Nanobody design against a bacterial galactosyldiacylglycerol synthase

The target is a bacterial protein annotated as galactosyldiacylglycerol synthase, and the sequence used here may be just one domain of it. Its binding site is an acidic surface of helices, strands and loops, interspersed with aromatic and aliphatic side chains.

Target sequence: MIALYDAASGAKVGRISEQQLAALLGWMEEESTEDREYYLTAEDCELMGEQGIDPTLIAVLREALKGREDMDLRYAQE

Starting nanobody: DVQLVESGGGLVQPGGSLRLSCAASESIVGIYRMAWYRQGPGEQRELVAVIYPGGYTYYADSVKGRFTISRDNAKNMVYLLMSNLRPEDTAVYYCNRRRPDPWGQGTQVTVSS

Predicted starting complex, target first:
Amino acid sequence: MIALYDAASGAKVGRISEQQLAALLGWMEEESTEDREYYLTAEDCELMGEQGIDPTLIAVLREALKGREDMDLRYAQE
Amino acid sequence: DVQLVESGGGLVQPGGSLRLSCAASESIVGIYRMAWYRQGPGEQRELVAVIYPGGYTYYADSVKGRFTISRDNAKNMVYLLMSNLRPEDTAVYYCNRRRPDPWGQGTQVTVSS
Repeated sequence: MIALYDAASGAKVGRISEQQLAALLGWMEEESTEDREYYLTAEDCELMGEQGIDPTLIAVLREALKGREDMDLRYAQE
Repeated sequence: DVQLVESGGGLVQPGGSLRLSCAASESIVGIYRMAWYRQGPGEQRELVAVIYPGGYTYYADSVKGRFTISRDNAKNMVYLLMSNLRPEDTAVYYCNRRRPDPWGQGTQVTVSS
């Protein structure tokens, strides 16, 4: 399992699978994650839904945003 | 350090068109998500349009069907074509990659008869 954190506050904001992490990182068509951070936006969640990406992943990301327009996520192996 | 310079704003009548340009100092267009924002008088800055590296686009409901975001990766340029402009589109328009990144001066668009 992968733990998700709000990079600004350090708070844990969710848990996802390795497959879900791969789907998230693949959404931007980018492999760069050496700092293990991801810039998440509200429109990402809308567009991911339209493209049929795992709704469970999208639900976790929406909870992490907590109604914000964007955030930096940090992720780490548990 | 990447710098983004907005241009192409001006005074236009309702129903008119403008094309805004965003010039990047480095080769980042096509690699990163790029976005246009706007801020009207006394208002908070709001998202207008986004273009993703894969070519997907997103538009705020208030501009759908009237605005088109595009890019030229070779020239490091992002564009916003605005059509059928309305007085409520009056704002300073900014381009940026990420909201926490530094903001440029923007370009003023004024829609008035």

Numbering runs sequentially along each chain, with no antibody scheme. All structures and outcomes here are model predictions, and experiments could disagree.

At the start, the binder's Tyr52, Tyr56 and Tyr58 in CDR2 lie against the target's helical residues, including Trp27, Asp44 and Leu47. Binder Arg33 in CDR1 pairs with target Glu43, while Arg98 and Arg99 in CDR3 reach target Glu69, Asp70 and Asp72. Every swap is in the binder, and each mutant is built on and compared with the current lead, the best design so far.

The short version for p.Tyr52Lys is that binding is predicted to be worse. The tyrosine rests against target Met28, Asp44 and Leu47 and hydrogen-bonds to Asp44. Lysine cannot be placed reliably, so a favorable charge seems insufficient to replace the ring in this background.

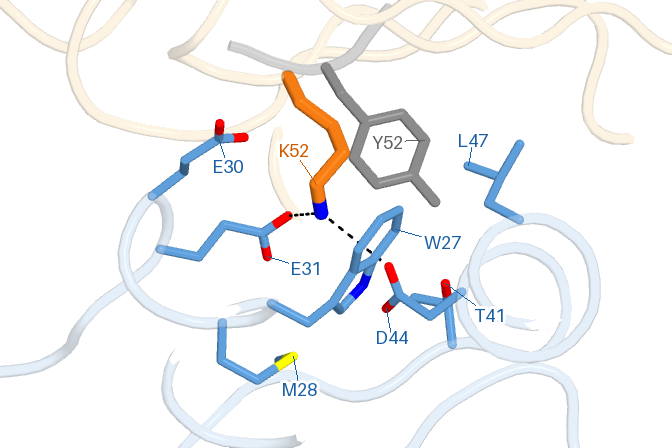
Close-up of p.Tyr52Lys near target Met28, Asp44 and Leu47, with the old side chain gray, the new one orange and target residues blue. Dashes in these pictures mark polar contacts in a single prediction; the text goes by what most predictions agree on, which may be fewer bonds.

With p.Tyr52Gly, p.Tyr56Pro and p.Tyr58Glu, predicted binding goes down sharply, and no dependable pose emerges. The mutant gives up the CDR2 rings that cover target Trp27, Met28 and Leu47. It also puts a negative charge where Tyr58 meets target Glu43 and Glu46, which may add repulsion.

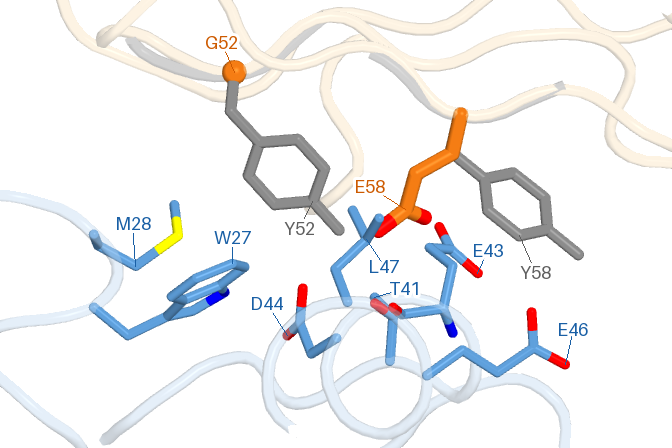
The p.Tyr52Gly and p.Tyr58Glu swaps laid onto the earlier pose, near target Glu43, Asp44, Glu46 and Leu47.

In the presence of p.Gly54Lys, modelled binding appears enhanced. Glycine only grazes target Glu29, whereas lysine lies against it and hydrogen-bonds to the backbone of target Gly26. The long, positive side chain probably extends CDR2's grip at this acidic edge. This mutant becomes the current lead.

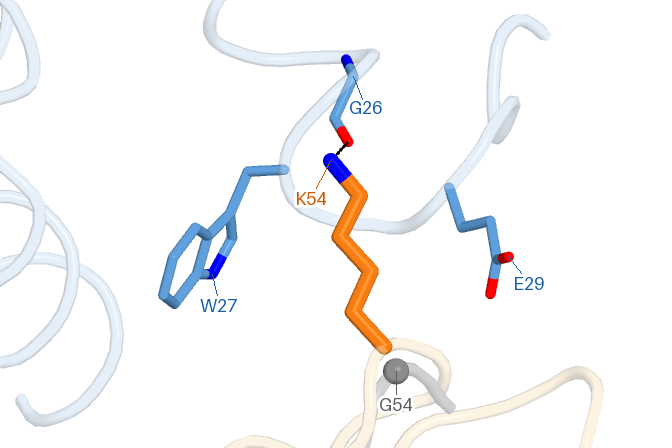
Close-up of p.Gly54Lys with target Gly26, Trp27 and Glu29.

With p.Ile31Arg, p.Lys54Asp and p.Pro100Arg in place, the prediction is that the binder holds the target far less well. Its pose is uncertain. Ile31 has no steady contact to lose, but Pro100 touches target Tyr39, and aspartate replaces the helpful lysine beside target Glu29. That charge reversal is a plausible cause, though it is not tested alone.

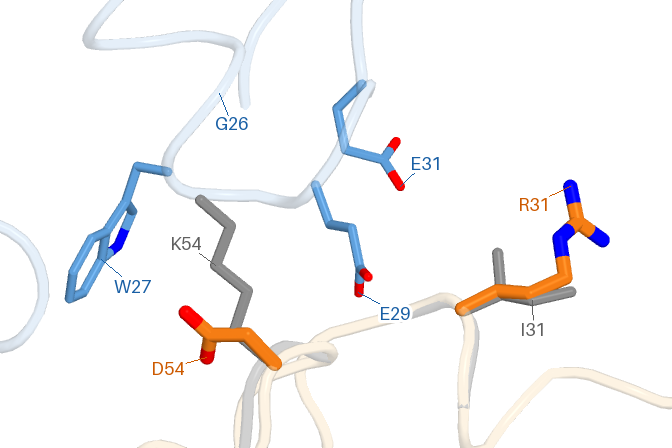
The p.Lys54Asp and p.Ile31Arg swaps laid onto the earlier pose, near target Gly26, Glu29 and Glu31.

For p.Arg33His, p.Arg99Tyr and p.Pro100Leu, the short version is much worse predicted binding, with no settled pose. The swaps remove the arginines that form salt bridges to target Glu43 and Glu69, along with the proline against Tyr39. Histidine and tyrosine are mostly neutral and would be poor substitutes in those ion pairs.

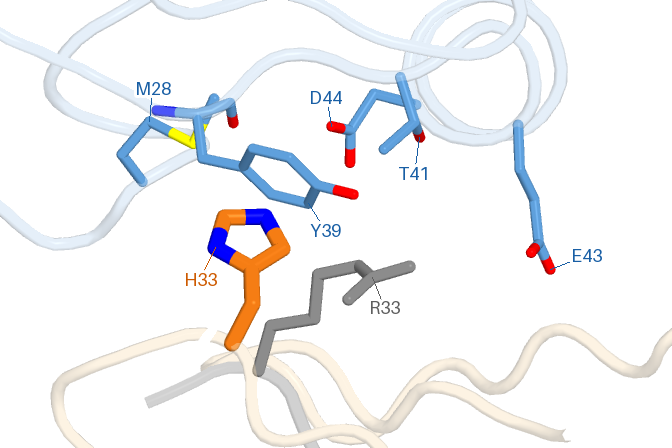
Close-up of p.Arg33His near target Met28, Tyr39 and Glu43.

What happens with p.Tyr32Ser, p.Tyr52Asn and p.Tyr56Arg is that computed binding drops steeply, and the complex is poorly defined. Tyr32 makes no lasting contact, but Tyr52 and Tyr56 both lean on target Trp27, and Tyr52 also hydrogen-bonds to Asp44. Losing both rings may leave this nonpolar patch poorly covered.

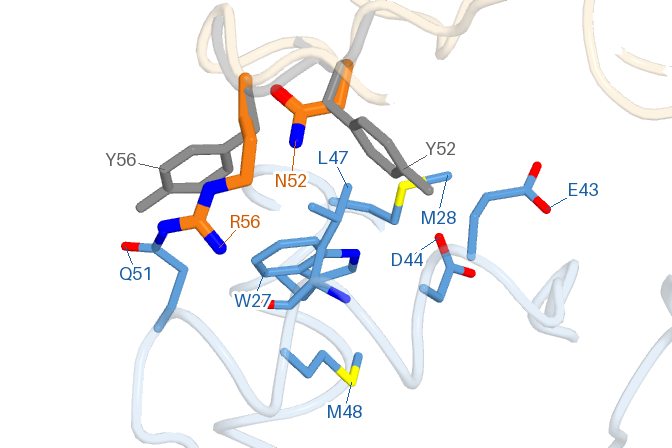
The p.Tyr52Asn and p.Tyr56Arg swaps laid onto the earlier pose, near target Trp27, Asp44, Leu47 and Gln51.

In the presence of p.Tyr52Lys, now alongside Lys54, predicted binding appears enhanced. Lysine trades the tyrosine's hydrogen bonds to target Asp44 for salt bridges with Asp44 and Glu31, and still touches Leu47. Binder Arg33 leaves target Met28 for Tyr39 and gains a backbone hydrogen bond to Glu31, while binder Pro53 meets target Glu30. The same swap fared worse with Gly54, so Lys54 may steady the loop enough for these pairs to form. The current lead now carries both lysines.

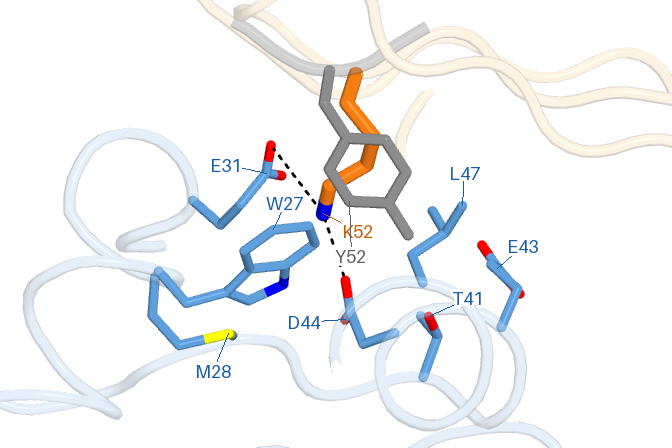
Close-up of p.Tyr52Lys with target Glu31, Asp44 and Leu47.

The mutant with p.Ile31His, p.Pro53Arg and p.Arg98Asn is expected to bind far worse. It docks differently: Arg53 pairs with target Glu31, His31 only brushes that residue, and Asn98 hydrogen-bonds to the backbones of target Met28 and Tyr39. The salt bridge from position 98 to target Asp72 is gone, and the new contacts apparently do not make up for the original arrangement.

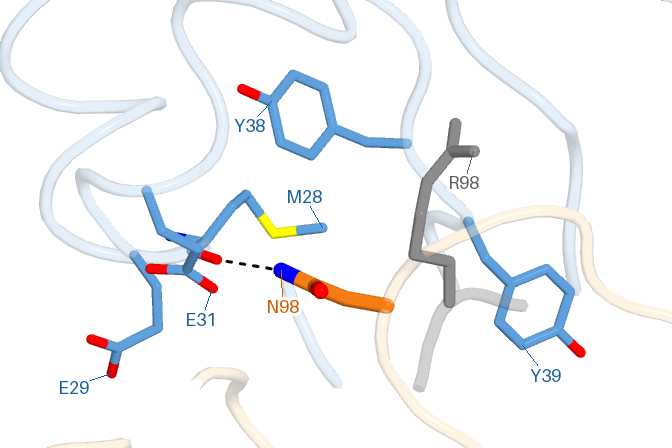
Close-up of p.Arg98Asn near target Met28 and Tyr39, with the old binder laid onto the new pose.

The short version for p.Gly30Ser is likely no change in predicted binding. Neither residue at this CDR1 position keeps contact with the target, so the added hydroxyl seems to have little to do. The current lead keeps its glycine.

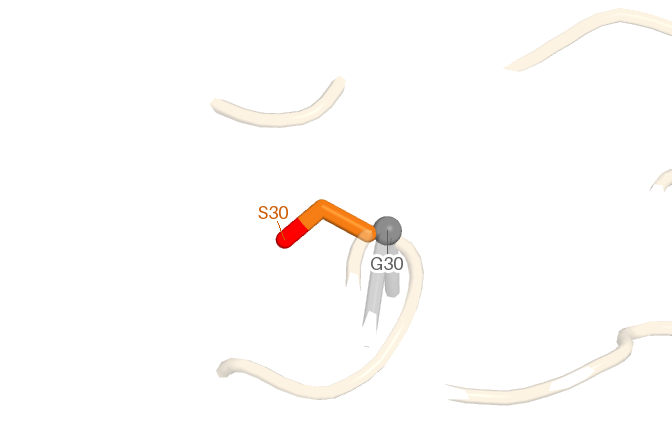
Close-up of p.Gly30Ser, with no target residue near enough to be drawn.

With p.Pro100Arg, modelled binding goes down a long way. Arginine exchanges proline's contact with target Tyr39 for salt bridges to Glu37 and Asp72, but the pose shifts. CDR2 gains contacts at target Trp27 and Glu29, while binder Arg33 and Val50 both lose target Glu43, and Arg33 loses its hydrogen bond to target Glu31. The new ion pairs seem to cost more elsewhere than they bring.

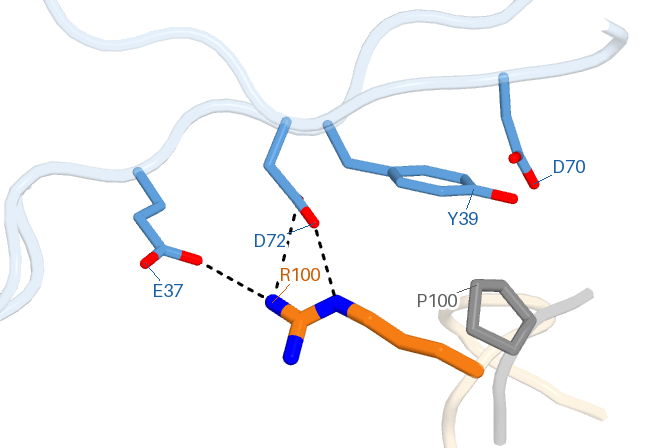
Close-up of p.Pro100Arg with target Glu37, Tyr39 and Asp72.

In the presence of p.Val50Asn, p.Tyr56Gln and p.Tyr58Trp, computed binding appears greatly diminished, and the binder cannot be positioned with confidence. Val50 and Tyr58 normally flank target Glu43, and Tyr56 meets Trp27 and hydrogen-bonds to Gln51. More polar residues at 50 and 56 and a larger ring at 58 may spoil that fit, though their shares cannot be separated.

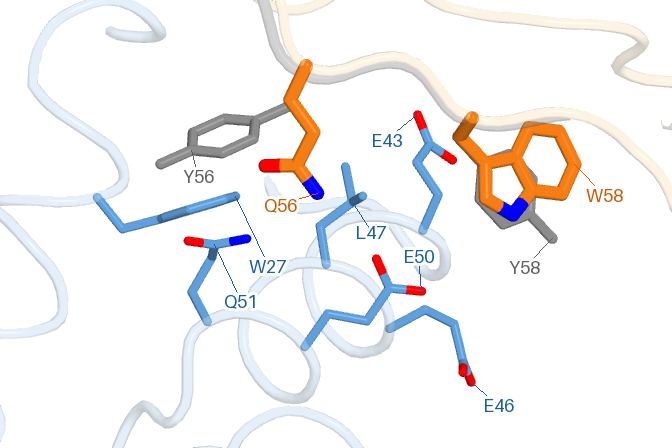
The p.Tyr58Trp and p.Tyr56Gln swaps laid onto the earlier pose, near target Trp27, Glu43, Glu46 and Gln51.

With p.Gly30Ser, p.Ile31Arg and p.Pro100Arg in place, the binder plausibly binds far worse, according to the prediction. Ser30 stays clear of the target, Arg31 gains a salt bridge and backbone hydrogen bond with target Glu31, and Arg100 pairs with Glu37 and Asp72. As with p.Pro100Arg alone, however, binder Arg33 and Val50 let go of target Glu43.

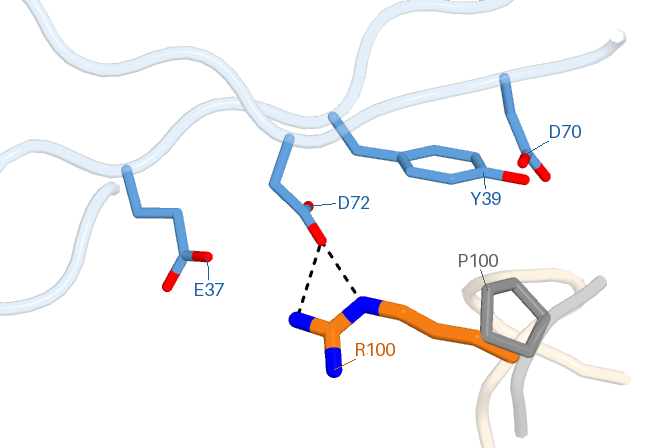
Close-up of p.Pro100Arg in this mutant, with target Glu37, Tyr39 and Asp72.

For p.Ile31Arg, p.Pro53Ala and p.Pro100Arg, the short version is better predicted binding. Where Pro53 touched target Glu30, Ala53 nestles against Glu29 and forms a backbone hydrogen bond to it. Arg31 only skims Glu29, and Arg100 takes over target Asp72 from Arg98. Binder Arg33 and Lys52 lose their bonds to target Glu31, but the hold on Glu43 survives.

Alanine has the backbone NH that proline lacks, which may let CDR2 settle in a way that accommodates Arg100. Comparison with the previous mutant points to Ala53, although that swap is never tested alone. All three swaps pass into the current lead.

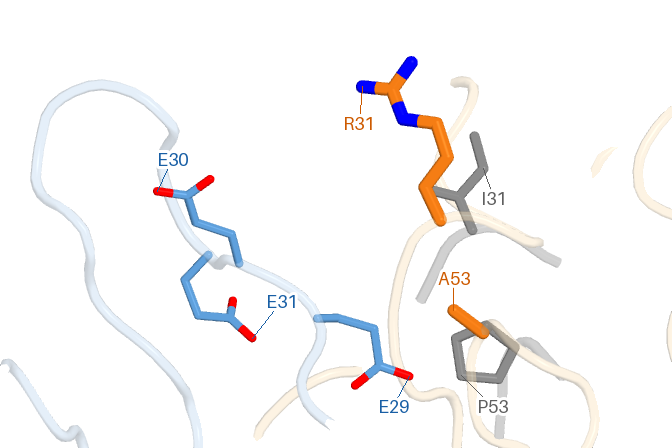
Close-up of p.Pro53Ala and p.Ile31Arg with target Glu29, Glu30 and Glu31.

What happens with p.Lys52Arg, p.Arg97Lys and p.Arg99Phe is that predicted binding falls heavily. Arg52 keeps target Asp44 but switches from Glu29 to Glu30, and binder Ala53 no longer rests on Glu29. Position 97 remains at the fringe of target Tyr39. Phe99 keeps the backbone hydrogen bond to Tyr39 but cannot form salt bridges with Glu69 and Asp70, and binder Arg98 regaining Asp72 does not rescue the mutant.

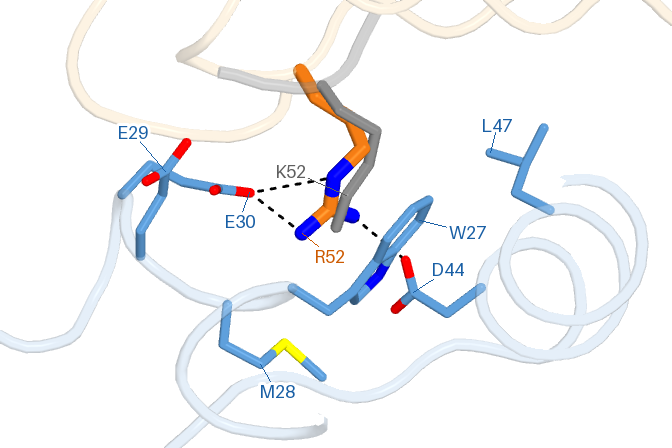
Close-up of p.Lys52Arg with target Trp27, Glu29, Glu30 and Asp44.

In the presence of p.Lys52Arg, p.Tyr56Arg and p.Arg98Gly, modelled binding appears much diminished, with no reliable pose. The swaps alter the lysine bridging target Glu29 and Asp44, remove the ring against Trp27, and delete the side chain that reaches target Glu31 and Tyr39. Any of these could contribute.

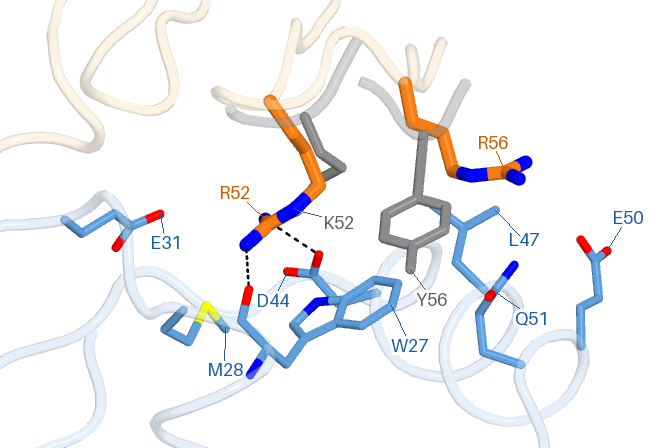
Close-up of p.Lys52Arg and p.Tyr56Arg near target Trp27, Asp44, Leu47 and Gln51.

With p.Lys52Arg alone, the binder is predicted to bind far worse. Arginine retains target Trp27, Asp44 and Leu47 and adds a hydrogen bond to the Trp27 backbone, while binder Tyr56 gains one to Gln51. However, the salt bridge moves from Glu29 to Glu30, and Ala53 loses its snug fit against Glu29. The bulkier tip may disturb the loop, although these modest contact changes do not fully explain so large a drop.

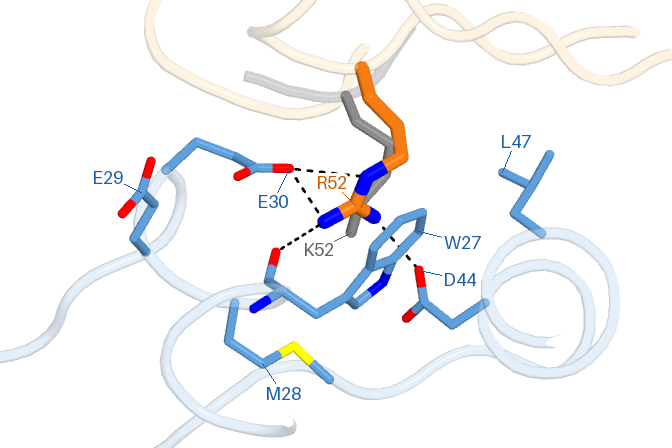
Close-up of p.Lys52Arg as a single swap, with target Trp27, Glu29, Glu30, Asp44 and Leu47.

The best design overall carries p.Ile31Arg, p.Tyr52Lys, p.Pro53Ala, p.Gly54Lys and p.Pro100Arg. It is predicted to bind far better than the starting nanobody, and its interface is modelled with confidence.

Final nanobody: DVQLVESGGGLVQPGGSLRLSCAASESIVGRYRMAWYRQGPGEQRELVAVIKAKGYTYYADSVKGRFTISRDNAKNMVYLLMSNLRPEDTAVYYCNRRRRDPWGQGTQVTVSS

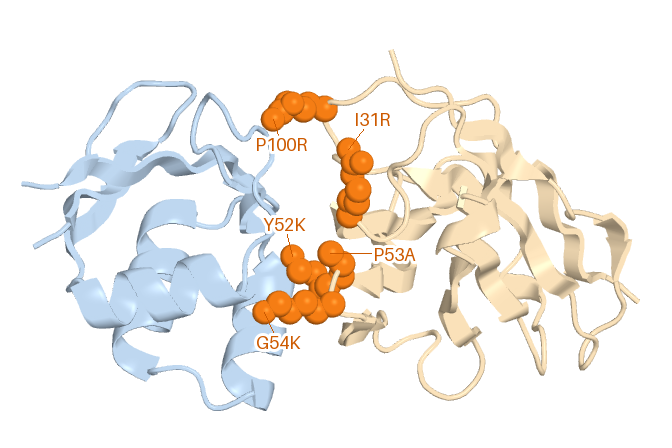
The whole final complex, with the target pale blue, the binder pale orange and side chains that differ from the start as orange spheres.

The predictions favor precisely placed positive charge next to an aromatic patch. In CDR2, that means Lys54 reaching the backbone of target Gly26 and, with it present, Lys52 bridging target Glu29 and Asp44. Ala53 offers a small side chain and a free backbone NH beside Glu29. Binder Tyr56 covers target Trp27 and Gln51, Tyr58 covers Glu43, Glu46 and Leu47, and Val50 and Arg33 hold Glu43. In CDR3, binder Arg98 meets target Glu31 and Tyr39, and Arg99 meets Tyr39, Glu69 and Asp70. Arg100 pairs with target Asp72, but is favored only in the company of Ala53 and Arg31. Binder positions 30 and 31 contribute little direct contact.

The predictions argue against arginine at binder position 52 and against new salt bridges that come at the expense of the hold on target Glu43. On the weaker evidence of combined swaps, they also disfavor acidic residues in CDR2, replacing Tyr56 or Tyr58, and removing the charge from Arg33, Arg98 or Arg99.